The target is the cell division protein ZapC from Aliivibrio salmonicida.

Target sequence: MLKPSDTWSWYYDNKAQSLMLDLGMDMVFCVNLSPKVLINSAFDDCKFSVDDASAYQMFVEHISYLPLSEPRKVELALNCVAARRFHKPMLPKSWFFETQGAGYYPEEGEIVSLKNDLGEGHFIIVENYECASMCMLVDMDAFALNPTKYMAFCEPIKVMNDRMAKMQVVNSSYYALVG

Starting nanobody, numbered sequentially along the chain: EVQLVESGGGVVQPGRSLRLSCAASGFILQFYVMHWVRQAPGKGLEWIGYIDFDGNAKYNPSLKSLVTISRDDSTNTLYLQMNSLRAEDTAIYYCAKDVDFKAFFRLRKYRDYWGKGTLVTVSS

This is the structural model for those sequences.
């Protein structure tokens, strides 16, 4: 798995209109966030901090069992770190999802299930708040929010915690607890 | 510095098999789409196929039954397996990384990267 180094740094590339992570050597990573959702500090050069590296390692550990290639796992983990650090505050969009119980407080990095009439999707918790969490789709297949609106891999959304079901991992498999 | 170095070429008899190697340095190969291309004497470039970062390969339809592209992530090496070689397979074989403006993992310089090639000669 790709490991952070002290040469990693964030910068905004005006030609690409994208937040970038310089991975050292000749490698760069293009963050999957529109400039419109970035806080002001995203447009200044800054280091990939110790806190960023800690978050990256935590996300990588939680996603290791997912049926994703290593490059896809790194893509997911780096987008989670970027969203955690640079995403503007979000309003919850919980109306796309069914309630699945009460009293659940997901931990950061946890994989949860969200569902509606159209299907079930799997999401990583990027950042938790009192009653809601920012999470990110980890499925490679698009997830339907409704018949005309879809989420893609690595797309973030904020959702009330009562829509989330805890996932269990048994012998390199996982499944949602029925809510 | 990005470098691609092909090897494994040489003189081989018709009907035999050959595996070519492409050693990559300066970047982590598995994060990028990689291609094999060949050029026969006096001909234009012919695309053989690619392997993507999910490990899926796609091939030129005219060659798909004769070739296999693979990689070894622990040695940062790309491979081309060629079977049932014929005289028309005589060519310089190149590995390459082209520009992909939609990729999330990029190289700092937006240009194509090619190896120097390895010559395969199929003759009796």
């Amino acid at each position: 798995m790709l490991k952070p180094s002290d040469t990693w740094s964030w910068y905004y590339d005006n030609k690409a209109q994208s937040l970038m992570l310089d991975l050292g050597m000749d490698m760069v990573f293009c963050v999957n966030l529109s400039p419109k959702v970035l806080i002001n500090s995203a447009f200044d050069d800054c280091k990939f901090s110790v806190d960023d590296a800690s978050a990256y390692q935590m996300f990588v550990e939680h996603i290791s069992y997912l049926p994703l290639s290593e490059p896809r796992k790194v893509e997911l983990a780096l987008n989670c770190v970027a969203a955690r650090r640079f995403h503007k505050p979000m309003l919850p969009k919980s109306w796309f999802f069914e309630t699945q119980g009460a009293g659940y407080y997901p931990e950061e990095g946890e994989i949860v299930s969200l569902k509606n009439d159209l299907g079930e999707g799997h999401f990583i918790i990027v950042e938790n708040y009192e009653c809601a969490s920012m999470c990110m789709l980890v499925d490679m297949d698009a997830f339907a929010l409704n018949p005309t609106k879809y989420m893609a891999f690595c797309e973030p959304i904020k959702v009330m915690n009562d829509r989330m079901a805890k996932m269990q991992v048994v012998n390199s498999s996982y499944y949602a607890l029925v809510g | 510095e990005v470098q691609l170095v092909e090897s494994g070429g040489g003189v081989v008899q018709p009907g035999r098999s050959l595996r070519l190697s492409c050693a990559a340095s300066g970047f982590i190969l598995q994060f990028y789409v990689m291609h094999w291309v060949r050029q026969a004497p006096g001909k234009g470039l012919e695309w053989i196929g690619y392997i993507d970062f999910d490990g899926n390969a796609k091939y030129n339809p005219s060659l798909k039954s004769l070739v296999t592209i693979s990689r070894d992530d622990s040695t940062n090496t790309l491979y081309l397996q060629m079977n049932s070689l014929r005289a028309e397979d005589t060519a310089i074989y190149y590995c390459a990384k082209d520009v992909d403006f939609k990729a999330f993992f990029r190289l700092r310089k937006y240009r194509d990267y090619w190896g120097k090639g390895t010559l395969v000669t199929v003759s009796s």

All structures and outcomes here come from computational predictions, and none has been measured.

Trial 1: what does Q30->E + F53->I + R108->K do? The binder's Q30 grazes target E70 and P71, and F53 rests on target P71 and R72. In CDR3, R108 forms a salt bridge with target D22 and hydrogen bonds with the backbone of M25 and D26.

Prediction: The variant ranks better and becomes the baseline. E30 settles against target P71 despite the nearby negative charge of E70, I53 adds a backbone hydrogen bond to target S69, and K108 keeps arginine's bonds while reaching target V28. A closer fit may explain the gain, but no single mutation can be credited.

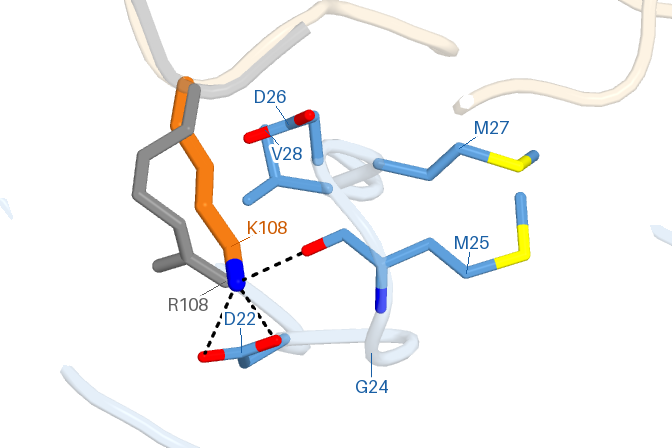
R108->K, with the old side chain in gray, the new one in orange, and target D22 and G24 through V28 in blue. Only one of the repeated predictions is pictured each time, with dashes for its possible hydrogen bonds; only those that persist from model to model count as bonds in the text.

Trial 2: how does F31->I + Y32->F + F104->L fare? Binder F31 and Y32 both touch target M27, with F31 also covering P71 and V74. Binder F104 lies against target F29, N32 and E75 and pairs with the C30 backbone.

Prediction: It ranks far worse. No reliable binding arrangement emerges, so there are no new contacts to interpret. Removing both phenylalanine rings may cost too much packing.

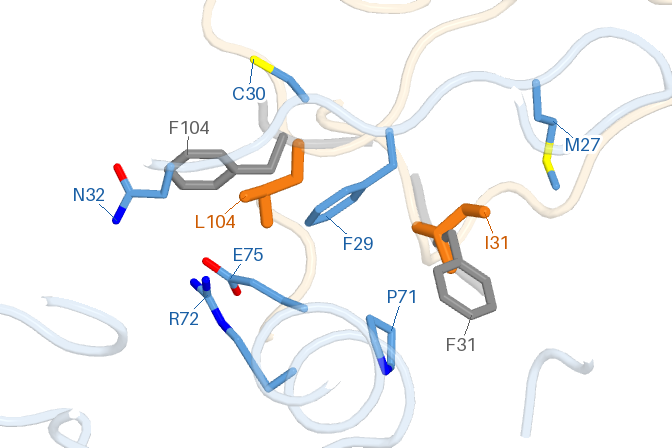
F104->L and F31->I, with target residues including M27, F29, P71 and E75.

Trial 3: what follows from A103->W + F105->Q + L107->H? In CDR3, A103 only brushes target C30, while L107 leans on target D26 and M27. Between them, F105 nestles among target L23, F29, P71, V74 and E75.

Prediction: These mutations are predicted to weaken binding greatly. The binder shifts, and W103 takes over part of the patch that F105 held, leaving Q105 and H107 with only glancing contacts. The tryptophan apparently cannot make up for what its neighbours lose.

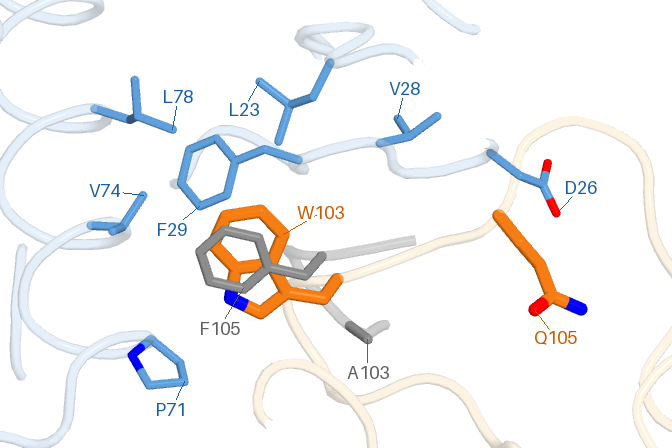
A103->W and F105->Q near target L23, F29, P71 and V74, with the old binder overlaid on the new pose.

Trial 4: what about F104->P alone? The binder's ring here meets target F29, N32 and E75, and its backbone hydrogen bonds to C30.

Prediction: Proline is predicted to stabilize the complex and joins the baseline. P104 keeps those contacts except N32, and binder D54 loses a hydrogen bond to target S69. The contacts do not explain the gain, but proline restricts backbone motion and may hold CDR3 in a suitable shape.

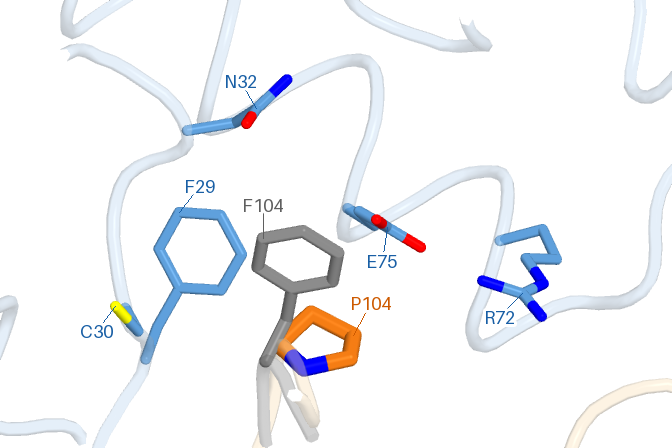
F104->P beside target F29, C30, N32, R72 and E75.

Trial 5: what is the effect of G26->H + R106->M + K108->Y? Binder G26 and K108 make backbone hydrogen bonds with target D26, and K108 also pairs with the charge of target D22. Binder R106 bonds to the backbone of target V28 and touches C30.

Prediction: The variant is predicted to bind far more weakly. M106 and Y108 keep their backbone bonds and reach target M20 and Y11, respectively, but the D22 salt bridge disappears and H26 finds no lasting partner. Binder F31 and Y32 also leave target M27. These losses probably outweigh the additions, which include a salt bridge from binder K109 to target D26.

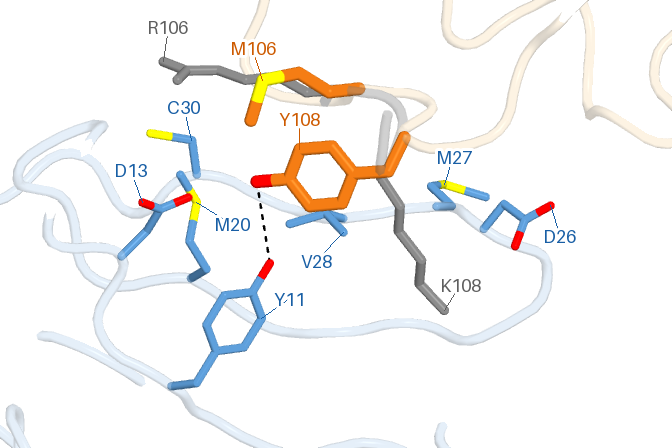
K108->Y and R106->M, with target residues including Y11, M20, D26 and V28.

Trial 6: does Y32->F matter on its own? This CDR1 tyrosine sits against target M27.

Prediction: The ranking is essentially unchanged, and the baseline stays. F32 still meets target M27, suggesting that the ring supplies this contact and the hydroxyl adds little.

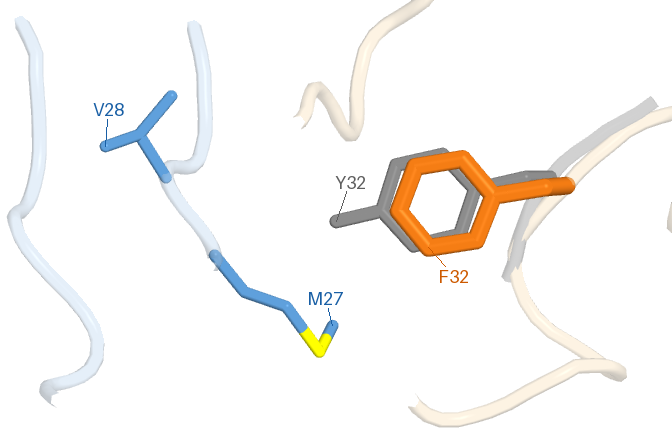
Y32->F next to target M27 and V28.

Trial 7: where does G26->M + D54->Q lead? Binder G26 bonds to the backbone of target D26, while D54 in CDR2 forms a salt bridge with target R72.

Prediction: The pair is predicted to destabilize the complex. Q54 trades the salt bridge for hydrogen bonds to target P67 and S69, and M26 merely skims target M25. Either loss could matter. Both replacements for G26 give up its backbone bond, which may depend on glycine's small size or flexibility.

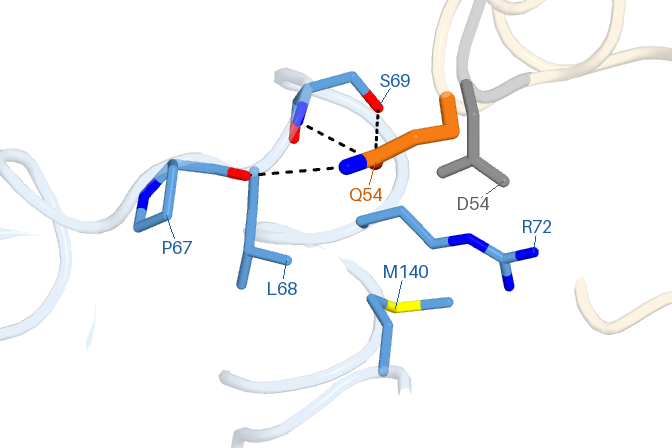
D54->Q among target P67, L68, S69, R72 and M140.

Trial 8: how does I28->Y + Y32->F + Y110->D compare? Binder I28 touches target M25 and shares M27 with Y32. In CDR3, Y110 hydrogen bonds to target D13 and rests against K15.

Prediction: It probably ranks worse. Y28 extends to target L2 and F32 stays on M27, but D110 has no stable contact, and binder F105 slips off target P71. Those losses may contribute, though the cause is uncertain.

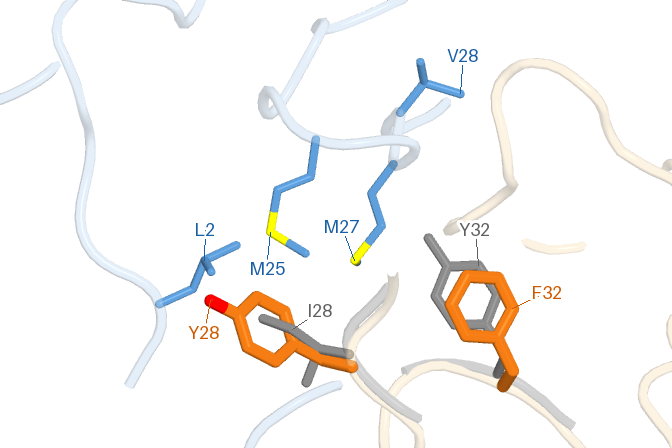
I28->Y and Y32->F with target L2, M25, M27 and V28.

Trial 9: what happens with Y32->F + K108->R + Y110->E? In the baseline, these binder residues engage target M27, D22 and D13, respectively.

Prediction: Binding is predicted to stay about the same, and nothing is carried forward. F32 keeps its packing and R108 keeps the salt bridge, while E110 disengages and binder F105 again leaves target P71. This suggests that either positive residue can serve at 108 and that Y110's contacts are dispensable here.

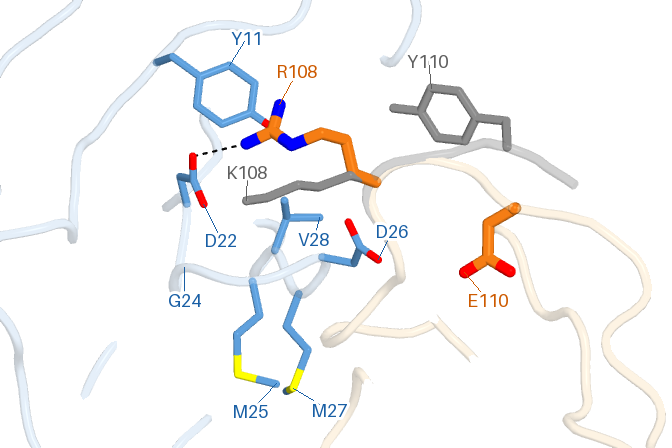
K108->R and Y110->E, with target residues including Y11, D22, D26 and V28.

Trial 10: what does V99->A + P104->F + K108->R change? Binder V99 has no lasting target contact, P104 lies against target F29 and E75, and K108 pairs with target D22.

Prediction: This combination ranks worse. A99 stays clear of the target, R108 retains the salt bridge, and F104 touches target F29, C30 and N32. Losing proline is the likeliest cause, since trial 4 isolates its advantage and trial 9 tolerates R108.

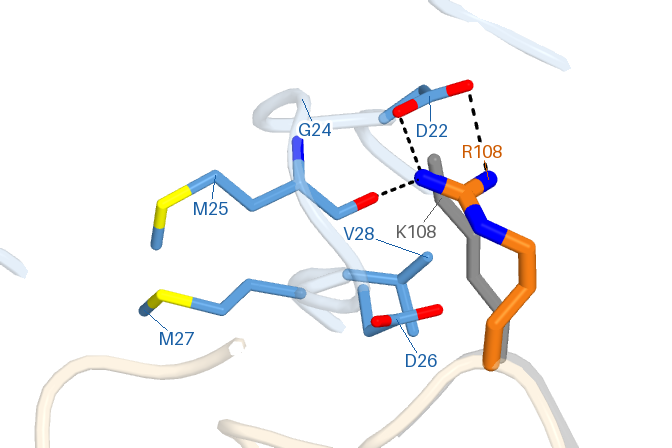
K108->R alongside target D22 and G24 through V28.

Trial 11: how does Y32->F + D98->L turn out? Binder Y32 contacts target M27, whereas D98 in CDR3 has no steady partner on the target.

Prediction: The variant is predicted to bind slightly more tightly, and both mutations enter the baseline. F32 remains on target M27 and L98 makes no lasting target contact, so the interface offers no explanation. Because Y32->F alone is neutral, the small gain probably comes from D98->L, perhaps through an effect within the binder.

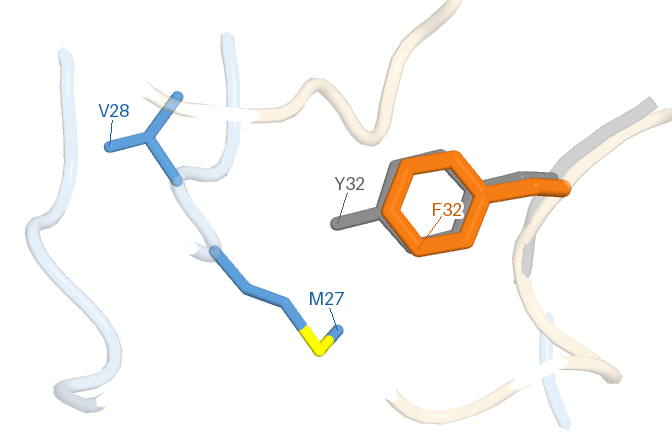
Y32->F shown with target M27 and V28.

Trial 12: what comes of F31->Y? This CDR1 ring spans target M27, P71 and V74.

Prediction: It ranks about level with the baseline, which keeps F31. Y31 covers the same residues, although binder K108 and Y110 lose hydrogen bonds to target M25 and D13. Either aromatic ring seems to fit this nonpolar surface.

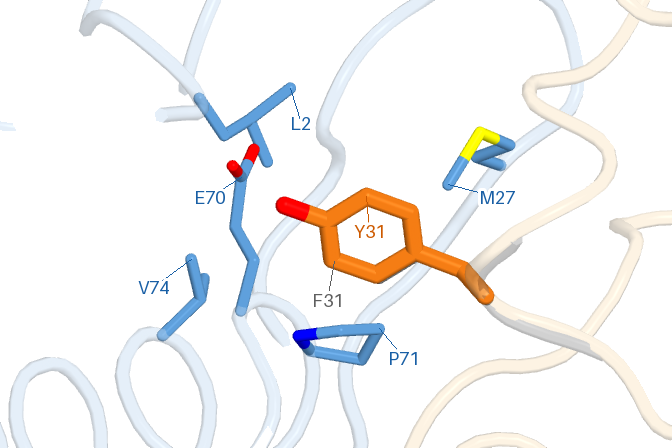
F31->Y amid target L2, M27, E70, P71 and V74.

Trial 13: how does the complex respond to F105->H? Binder F105 sits between target strand residue F29 and helix residues P71, V74 and E75, and also reaches L23.

Prediction: Histidine is predicted to weaken binding. H105 retains only target F29 and E75, and binder F27 and F31 lose touch with target M27. A smaller, more polar ring probably fills this largely hydrophobic site less well.

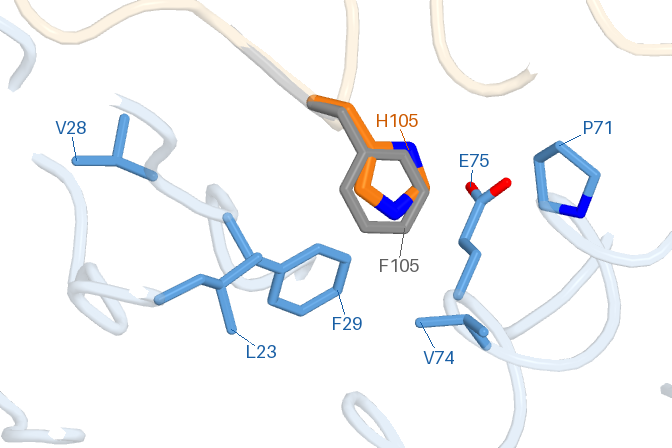
F105->H with target L23, V28, F29, P71, V74 and E75.

Trial 14: what results from F27->D + F105->L + L107->Y? Binder F27 touches target M27, F105 occupies the site just described, and L107 lies against target D26.

Prediction: The design ranks far worse. D27 loses its hold, L105 reaches only target L23, and Y107 moves onto target M27 as binder I28 and F31 leave it. Reduced nonpolar packing in both CDR1 and CDR3 is a plausible cause, though the mutations cannot be separated.

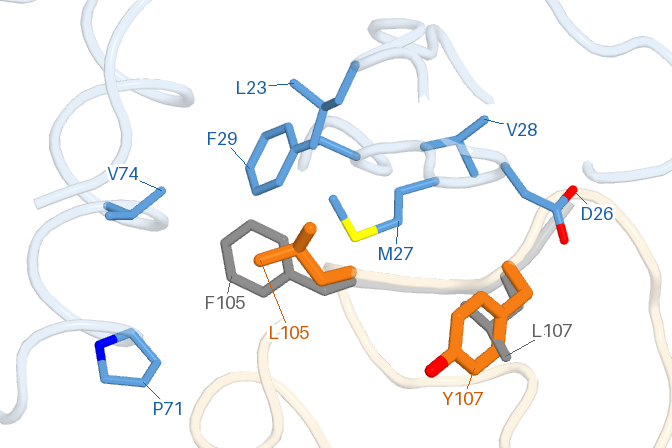
F105->L and L107->Y, with target residues including L23, D26, M27 and F29.

Trial 15: what does A57->T do? This CDR2 alanine makes no persistent contact with the target.

Prediction: The ranking holds about steady, and the baseline is retained. T57 also stays off the interface, which probably explains the lack of effect.

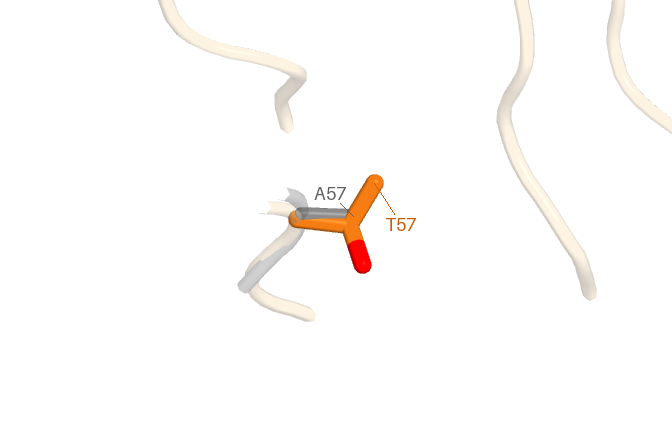
A57->T, with no target residue near enough to draw.

The best design overall carries Q30->E + Y32->F + F53->I + D98->L + F104->P + R108->K and ranks far better than the start, with a confidently predicted interface.

Final sequence: EVQLVESGGGVVQPGRSLRLSCAASGFILEFFVMHWVRQAPGKGLEWIGYIDIDGNAKYNPSLKSLVTISRDDSTNTLYLQMNSLRAEDTAIYYCAKLVDFKAPFRLKKYRDYWGKGTLVTVSS

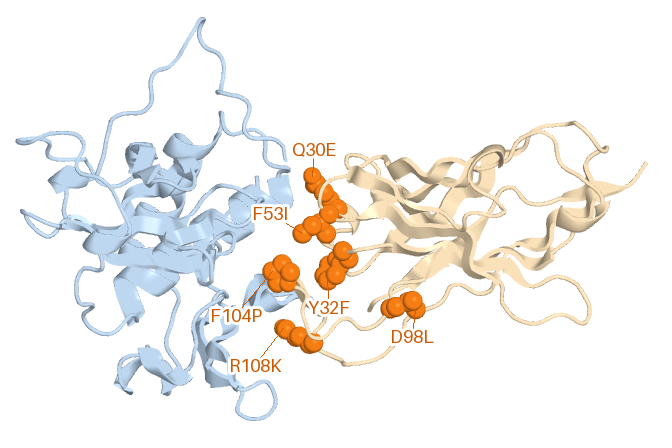
The whole final complex, with the target in pale blue, the binder in pale orange, and side chains that differ from the start as orange spheres.

Against ZapC, the predictions favor a CDR3 whose backbone at 104, 106 and 108 hydrogen bonds to target C30, V28 and D26. Along that stretch, they prefer proline at 104, phenylalanine at 105 for the hydrophobic site around target L23, F29 and V74, and lysine or arginine at 108 opposite target D22.

In CDR1, they favor nonpolar side chains at 27 and 28 and either phenylalanine or tyrosine at 31 and 32, all gathered around target M27. The better designs also keep glycine at 26, isoleucine at 53 against target P71 and R72, and aspartate at 54 to pair with that arginine. Leucine at 98 may help slightly without touching the target.

The predictions argue most directly against a smaller, polar side chain at 105. Combinations that remove the salt bridges to target D22 or R72, or pull CDR1 away from target M27, also rank worse, even when they add contacts elsewhere.